# Fitting a minibinder to the strand edges of a SPOR domain

An exposed β-strand offers backbone hydrogen bonds that water can satisfy just as well as a protein partner. A binder must therefore align its own strands with the site, cover nearby greasy side chains and accommodate the surrounding charges. This site, on a SPOR domain-containing protein from Aureivirga, presented all of these demands to a 73-residue minibinder. Every structure here was predicted, and every binding outcome was calculated from those structures rather than measured.

Target: MNAQVDQSSDISELIEKKRDFNKNHDNFIDGYQIQLFNGKEAETRKRKKEFEKDFPEIEVSLFYFNPDWRLRIGNFKTRLEATKVLNKIKSKYRGARILETKIIY

Starting binder: PPRRRRIRLTVIAERPGTGRVYLLTLEMTPPIDPTSPPASAVANAGFDEMDRILRENGLVPLPPPSAEVRDDD

Backbone model:
Amino acid sequence: MNAQVDQSSDISELIEKKRDFNKNHDNFIDGYQIQLFNGKEAETRKRKKEFEKDFPEIEVSLFYFNPDWRLRIGNFKTRLEATKVLNKIKSKYRGARILETKIIY
Amino acid sequence: PPRRRRIRLTVIAERPGTGRVYLLTLEMTPPIDPTSPPASAVANAGFDEMDRILRENGLVPLPPPSAEVRDDD
């Protein structure tokens, strides 16, 4: 009968969903992340693989901030801890910078 | 069964006039295969759903929402 499926419906049917409403505003703390790169998906994923090869001991996360993709390290509780990691990578990743952000524990 | 992608949306929102702040998360785990939409499309659909939830609850987002994307090995 109908061989076509709406993309919105397909996404809903294919996705295992978990929703959290968190009313506890005391769970946010100030913290830090390091941003390594932002750009298009393919470029950002390539940079992630290169970073993992260069620094396999440091976990790096891939984020989508419509419309760009970003690589970030952390959460760090203190700027000192973020700075220690930044200093390890800065010679190879000169554009890396520390961002102040809310983090969840 | 194919590998899965984990997409976790996070929004910080407020109820105007109350000073209360809320953390809202939505997690989606689509399969990674040729029939699945790209990660950005799934994330954007999730942002649309989050916008609906916020509107239904009288909440206003503070920063832009973000999605952490993780592919299972």

In the starting model, binder strand 2 paired with the target between E16 and N22, strand 3 paired with target L62 and Y64, and the helix lay against target I15, Y64 and W69. Each step edited the best design so far, called the parent. Edits always refer to the binder.

## Step 1: V21I+E49D

With V21I+E49D, predicted binding was essentially unchanged. On strand 2, isoleucine leaned against target F28 as valine had. The shorter helix acid, D49, kept the salt bridge to target R19 and reached target I15, while binder V42 and A45 lost their contacts. The starting design remained the parent.

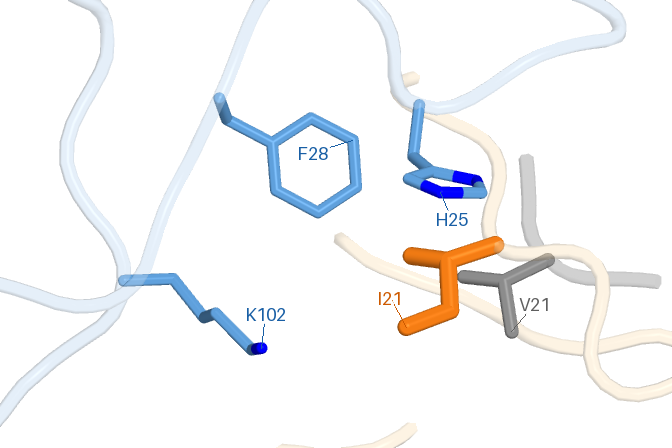
V21I near target H25, F28 and K102, with the old side chain gray, the new one orange and target residues blue. In every panel, a dashed line is a polar contact in that particular model; only those that persist from model to model count as bonds in the text.

## Step 2: V69A+R70Q

V69A+R70Q was computed to be strongly unfavorable. On strand 3, V69 had paired with the backbone of target L62 and nestled against L62 and W69, while binder R70 had bridged to target E59. The variant could not be placed reliably, perhaps because it gave up both hydrophobic bulk and a charge pair.

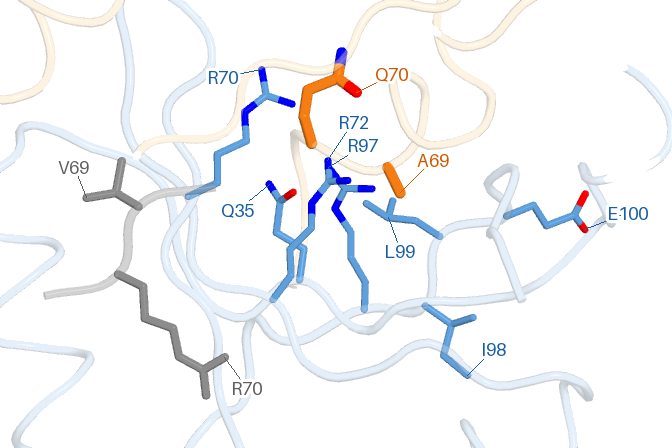
V69A+R70Q laid onto the earlier pose, with target residues including Q35, R70, R72 and E100.

## Step 3: L24Y+A67S

L24Y+A67S was expected to reduce affinity. On strand 3, S67 preserved alanine's backbone hydrogen bond to target Y64. On strand 2, however, tyrosine did not reproduce leucine's contact with target F21, and binder I53 lost target R19 and F21. Poorer coverage of this patch may explain the decline.

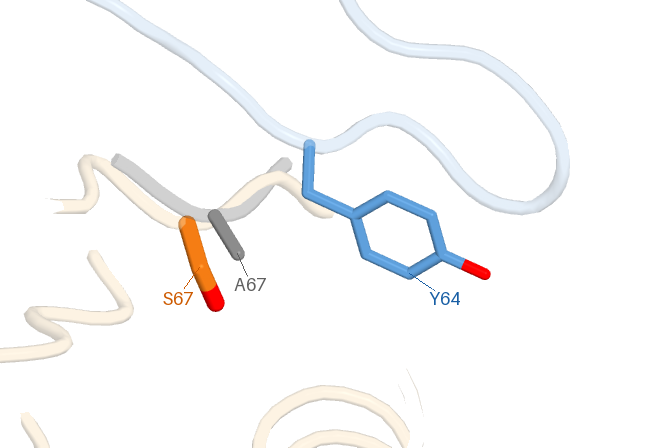
A67S beside target Y64.

## Step 4: L23V+D48R

L23V+D48R improved predicted binding and became the parent. The contacts did not explain why. Strand 2 residue L23 had bonded to the backbone of target N22 and touched F28 and I104, whereas valine only grazed target F21. Helix position 48 made no persistent contact with either charge.

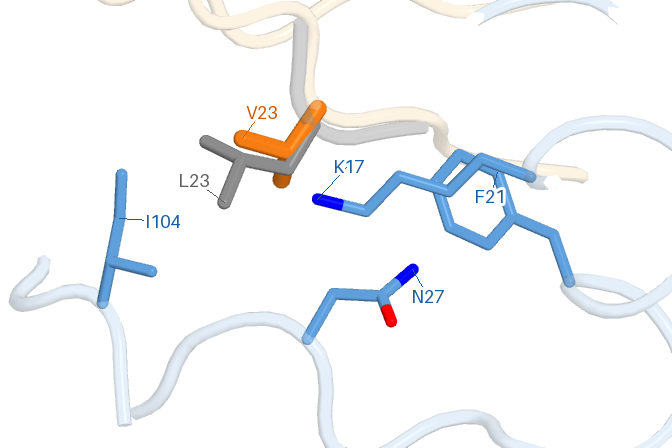
L23V with the old binder laid onto the new pose, near target K17, F21, N27 and I104.

## Step 5: F47L+R52E

The F47L+R52E variant was less likely to bind, by the model. Both edits lay in the helix. Leucine lost phenylalanine's contact with target Y64, position 52 had no lasting partner before or after, and the binder shifted. New contacts elsewhere, including binder V23 with target I104, apparently did not compensate.

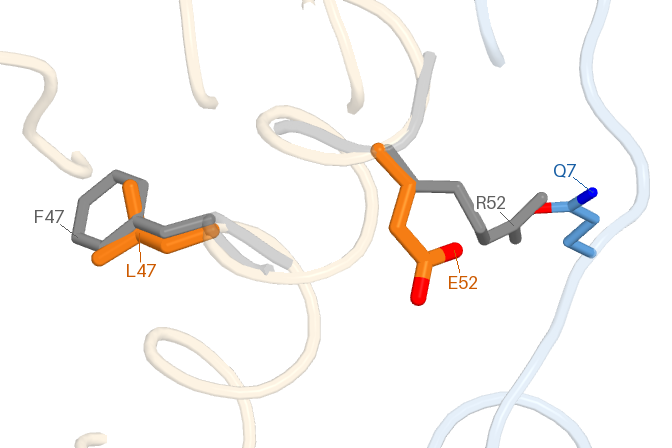
F47L+R52E with the old binder laid onto the new pose, showing target Q7.

## Step 6: R5Q+E68Y

R5Q+E68Y sharply reduced predicted binding. On strand 1, glutamine replaced a like-charge encounter with target R45 by a hydrogen bond, seemingly a benefit. On strand 3, tyrosine rested against target S61 and F63 but lost glutamate's hydrogen bond to S61. That loss may have mattered, though neither edit was tested alone.

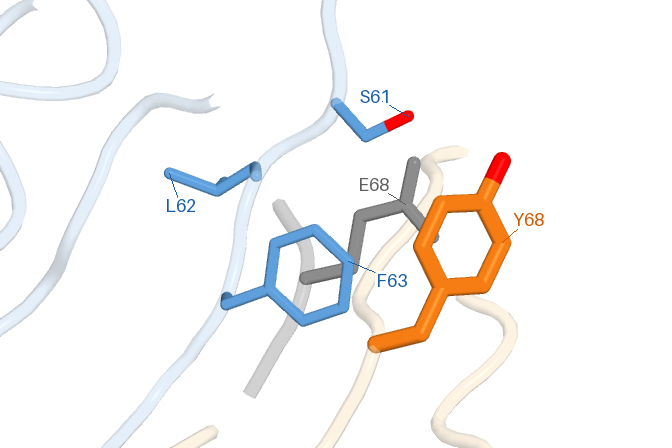
E68Y beside target S61, L62 and F63.

## Step 7: R20Q+F47L

R20Q+F47L left predicted binding about the same, and the parent was kept. Loop residue R20 had lacked a steady partner, and glutamine merely brushed target K23. This time L47 did reach target Y64, suggesting that leucine could stand in for phenylalanine in some contexts.

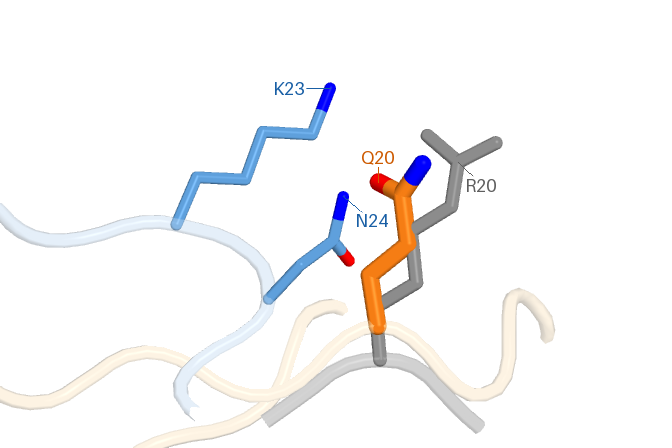
R20Q with the old binder laid onto the new pose, near target K23 and N24.

## Step 8: R5Q+A43M

R5Q+A43M was expected to reduce affinity greatly. Helix residue A43 had sat against target Y64, and the variant had no dependable binding geometry. Methionine may have been too large for that space. However, R5Q, which removed the charge near target R45, had now appeared in two large declines and could not be excused.

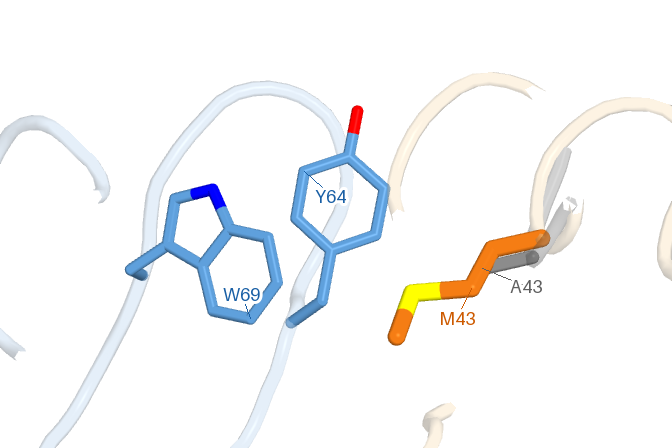
A43M laid onto the earlier pose, beside target Y64 and W69.

## Step 9: L24I+S40K

L24I+S40K was computed to be unfavorable. Position 24 had no stable contact in this parent, and isoleucine supplied none. In the helix, K40 touched target Y64 as serine had, but binder N44 lost its hydrogen bond to that tyrosine. The longer lysine possibly disturbed its neighbor.

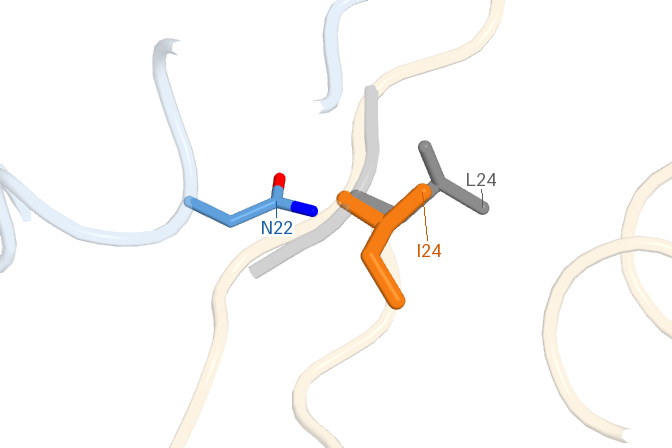
L24I with the old binder laid onto the new pose, near target N22.

## Step 10: A67I+E68M

Predicted binding fell steeply with A67I+E68M. In the parent, A67 had paired with the backbone of target Y64, while E68 had bonded to target S61 and lain against F63. The model found no convincing arrangement for the variant. Added bulk and the loss of a polar partner could both have upset strand 3.

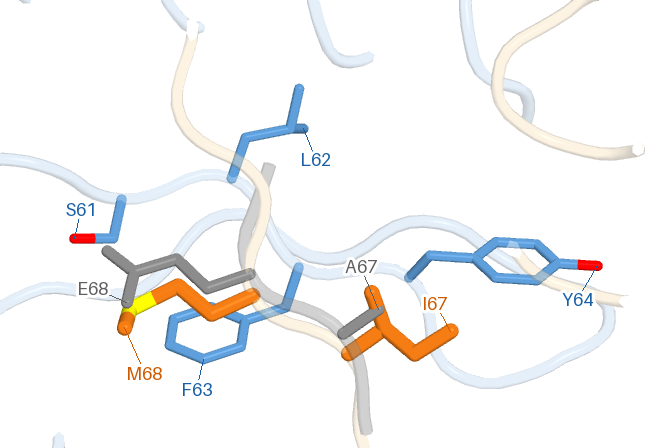
A67I+E68M laid onto the earlier pose, along target S61, L62, F63 and Y64.

## Step 11: A43P+D71E

The A43P+D71E variant was much less likely to bind, by the model. Its placement was uncertain, so neither the helix contact with target Y64 nor the strand 3 salt bridge to target R45 could be confirmed. Proline lacks the amide hydrogen that a helix normally uses, making A43P a plausible culprit.

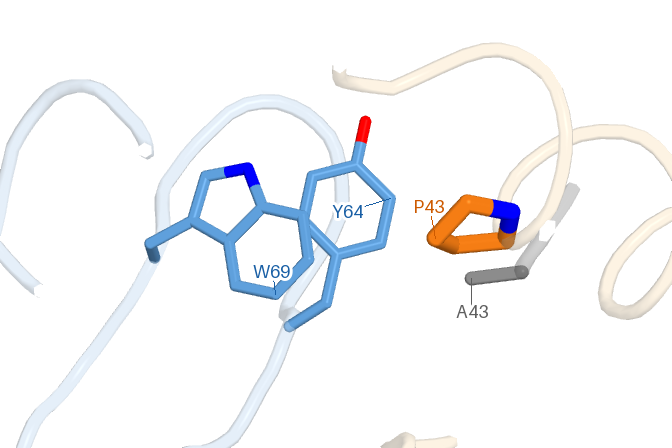
A43P beside target Y64 and W69.

## Step 12: I12V+R15K

I12V+R15K reduced predicted binding. On strand 1, valine still met target F28, and loop position 15 had no regular contact as either arginine or lysine. The smaller valine may have covered the ring less fully, but the contacts showed no clear cause.

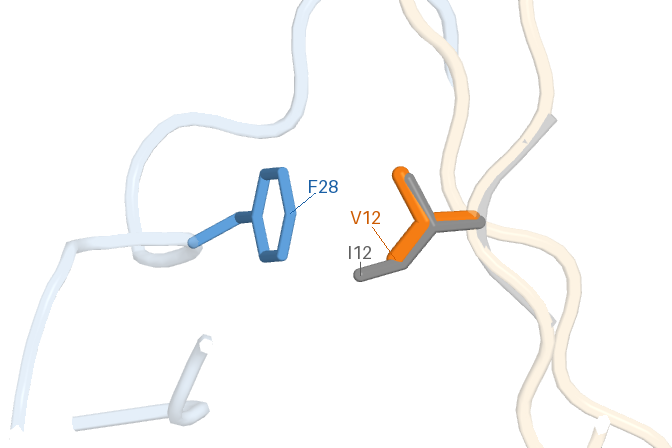
I12V with the old binder laid onto the new pose, beside target F28.

## Step 13: I12V+A67V

I12V+A67V was computed to be highly unfavorable. The parent's contacts with target F28 and Y64 gave way to an unreliable pose. Because I12V had allowed a defined complex in step 12, suspicion fell on A67V. Like isoleucine, valine branches close to the backbone and may have crowded the strand pairing.

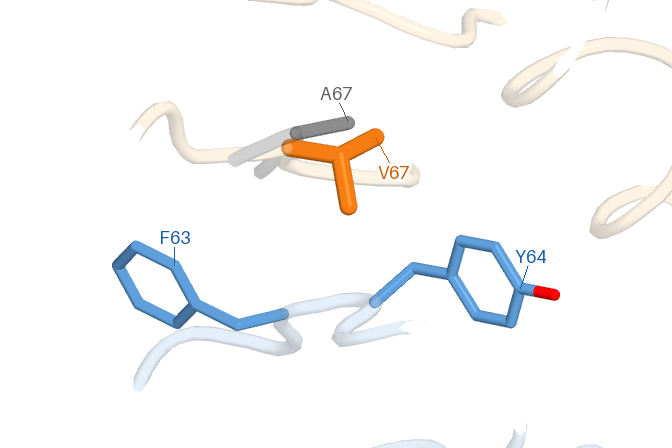
A67V beside target F63 and Y64.

## Step 14: L26E+N44D

L26E+N44D was expected to enhance affinity and was carried forward. Helix residue D44 kept asparagine's packing and hydrogen bond with target Y64 and also bonded to target N66, a suitable donor for a carboxylate. Strand 2 position 26 still lacked a steady contact. The binder also shifted, bringing its P64 against target F65, so the gain could not be assigned to one edit.

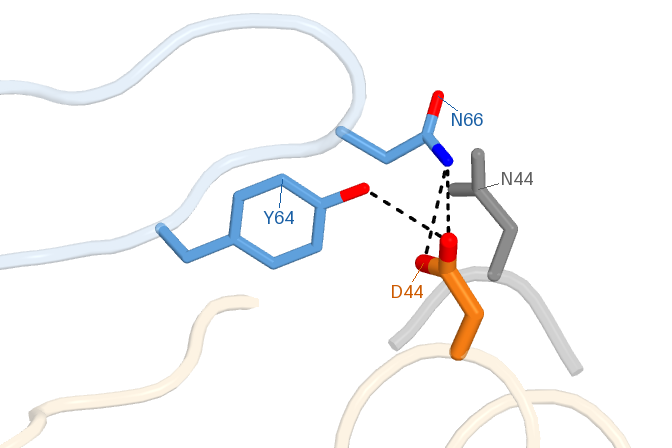
N44D beside target Y64 and N66.

## Step 15: S66E+D71E

With S66E+D71E, predicted binding was reduced. On strand 3, serine had touched target F65, whereas E66 met target F63 and formed salt bridges with target R70 and R72. Binder E71 retained the bridge to target R45. Yet the pose moved, and binder F47 left target Y64 for F65. The new charge pairs may have cost a better fit.

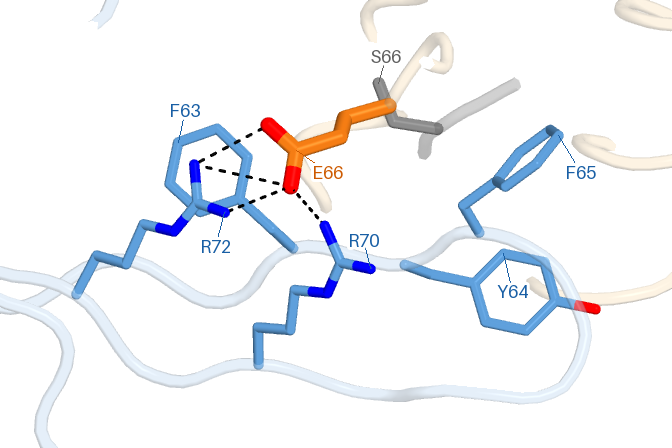
S66E among target F63, Y64, F65, R70 and R72.

## Step 16: L24M+P30Q

L24M+P30Q was computed to be favorable and became the parent. Methionine reached target F21, which leucine no longer touched, and Q30 skimmed target L14 and I15, where proline had made no steady contact. As the binder shifted, its V23 paired with the backbone of target N22. A flexible side chain at 24 and a restored amide hydrogen at 30 may have helped strand 2 settle.

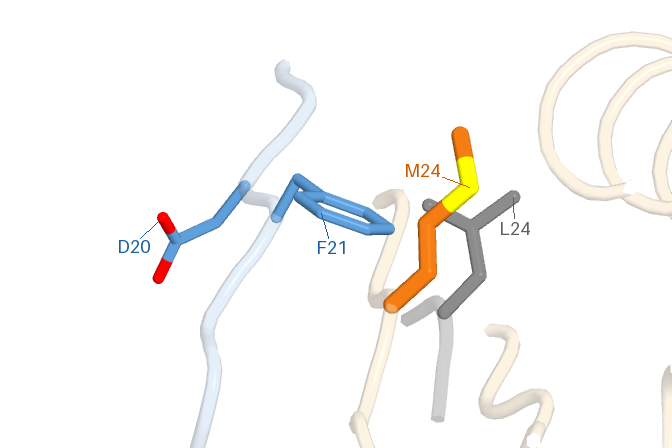
L24M beside target D20 and F21.

## Step 17: E27D+T29D

Predicted binding was roughly unchanged by E27D+T29D, so the parent stayed. These strand 2 positions lost their backbone hydrogen bonds to target K18 and E16, and D27 sat near the like-charged target D20. The contacts did not explain why this was tolerated.

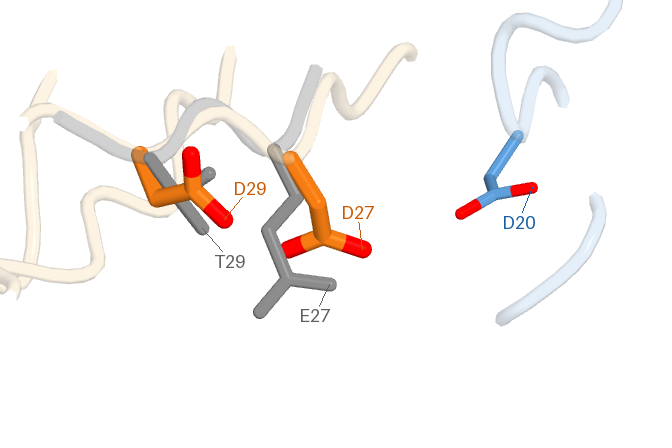
E27D+T29D with the old binder laid onto the new pose, near target D20.

## Step 18: Y22D+D71Q

Y22D+D71Q was expected to lower affinity. On strand 2, tyrosine had covered target F21 and K23, whereas aspartate touched target H25 instead. Q71 exchanged the salt bridge to target R45 for a hydrogen bond. The pose shifted, and contacts with target F28 and N22 made by binder I12 and V23 disappeared. Either edit could have contributed.

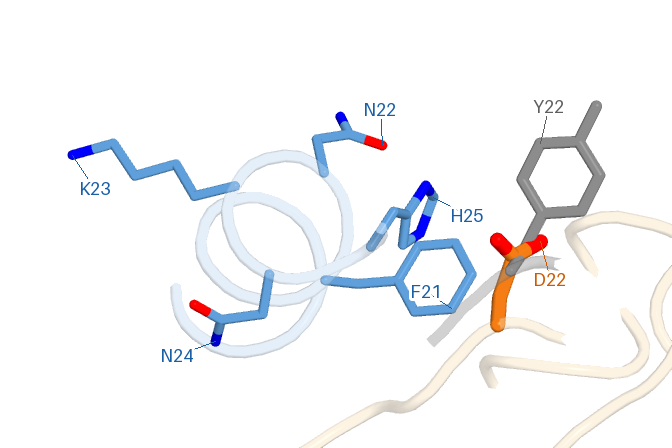
Y22D beside target F21, N22, K23, N24 and H25.

## Step 19: F47R+E68D

The model rated F47R+E68D far less likely to bind. Helix residue R47 abandoned target Y64 and only grazed N66. The shorter D68 still touched target F63 but lost the hydrogen bond to S61. Both hydrophobic cover and polar reach seemed to suffer.

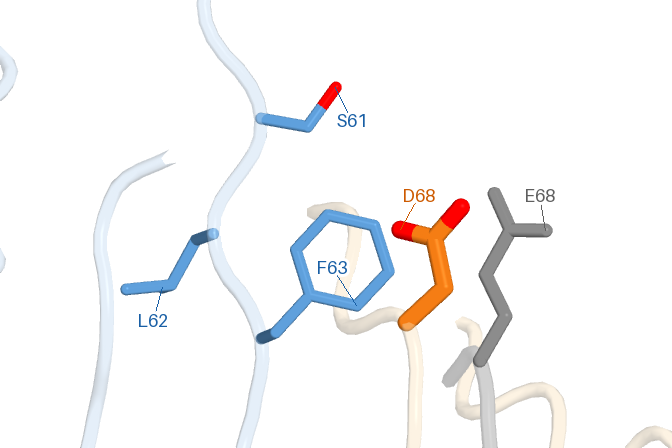
E68D beside target S61, L62 and F63.

## The resulting design

The best design came from step 16 and carried L23V+L24M+L26E+P30Q+N44D+D48R. Its predicted binding was greatly improved over the start, and its interface was modelled with confidence. In that model, binder E26 also formed a salt bridge with target R19.

Final binder: PPRRRRIRLTVIAERPGTGRVYVMTEEMTQPIDPTSPPASAVADAGFREMDRILRENGLVPLPPPSAEVRDDD

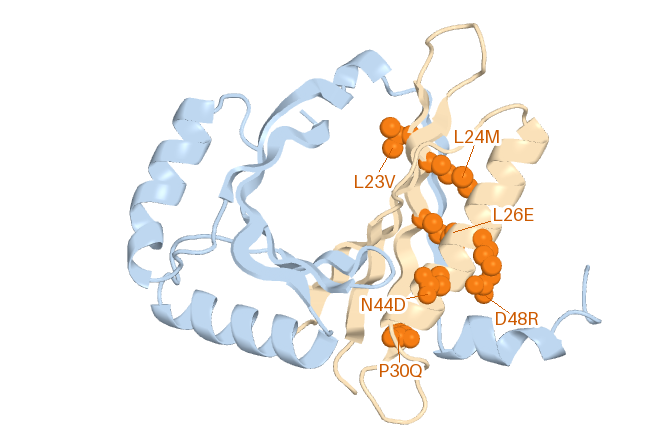
The final complex, with the target pale blue, the binder pale orange and side chains that differ from the start as orange spheres.

## What this target wants

The predictions favored backbone pairing along both target strands, supported by closely fitted side chains. Because edits came in pairs, preferences at single positions remained inferences.

On strand 3, the favored pattern was a small A67 opposite target Y64, a full-length glutamate at 68 reaching target S61, and a hydrophobic V69 against target L62 and W69. Binder D71 supplied an acid for target R45. Around target Y64, the helix did best with small residues at 40 and 43, aspartate at 44 and a hydrophobic residue at 47.

On the other side, binder Y22 and M24 covered target F21, and I12 and V23 covered target F28. Acids at 26 and 49 complemented target R19, while positions 27 and 29 appeared more tolerant.

The predictions argued against branching at 67, methionine or proline at 43, and replacing E68. They also gave no support to R5Q or to the extra salt bridges of S66E, although both looked attractive locally.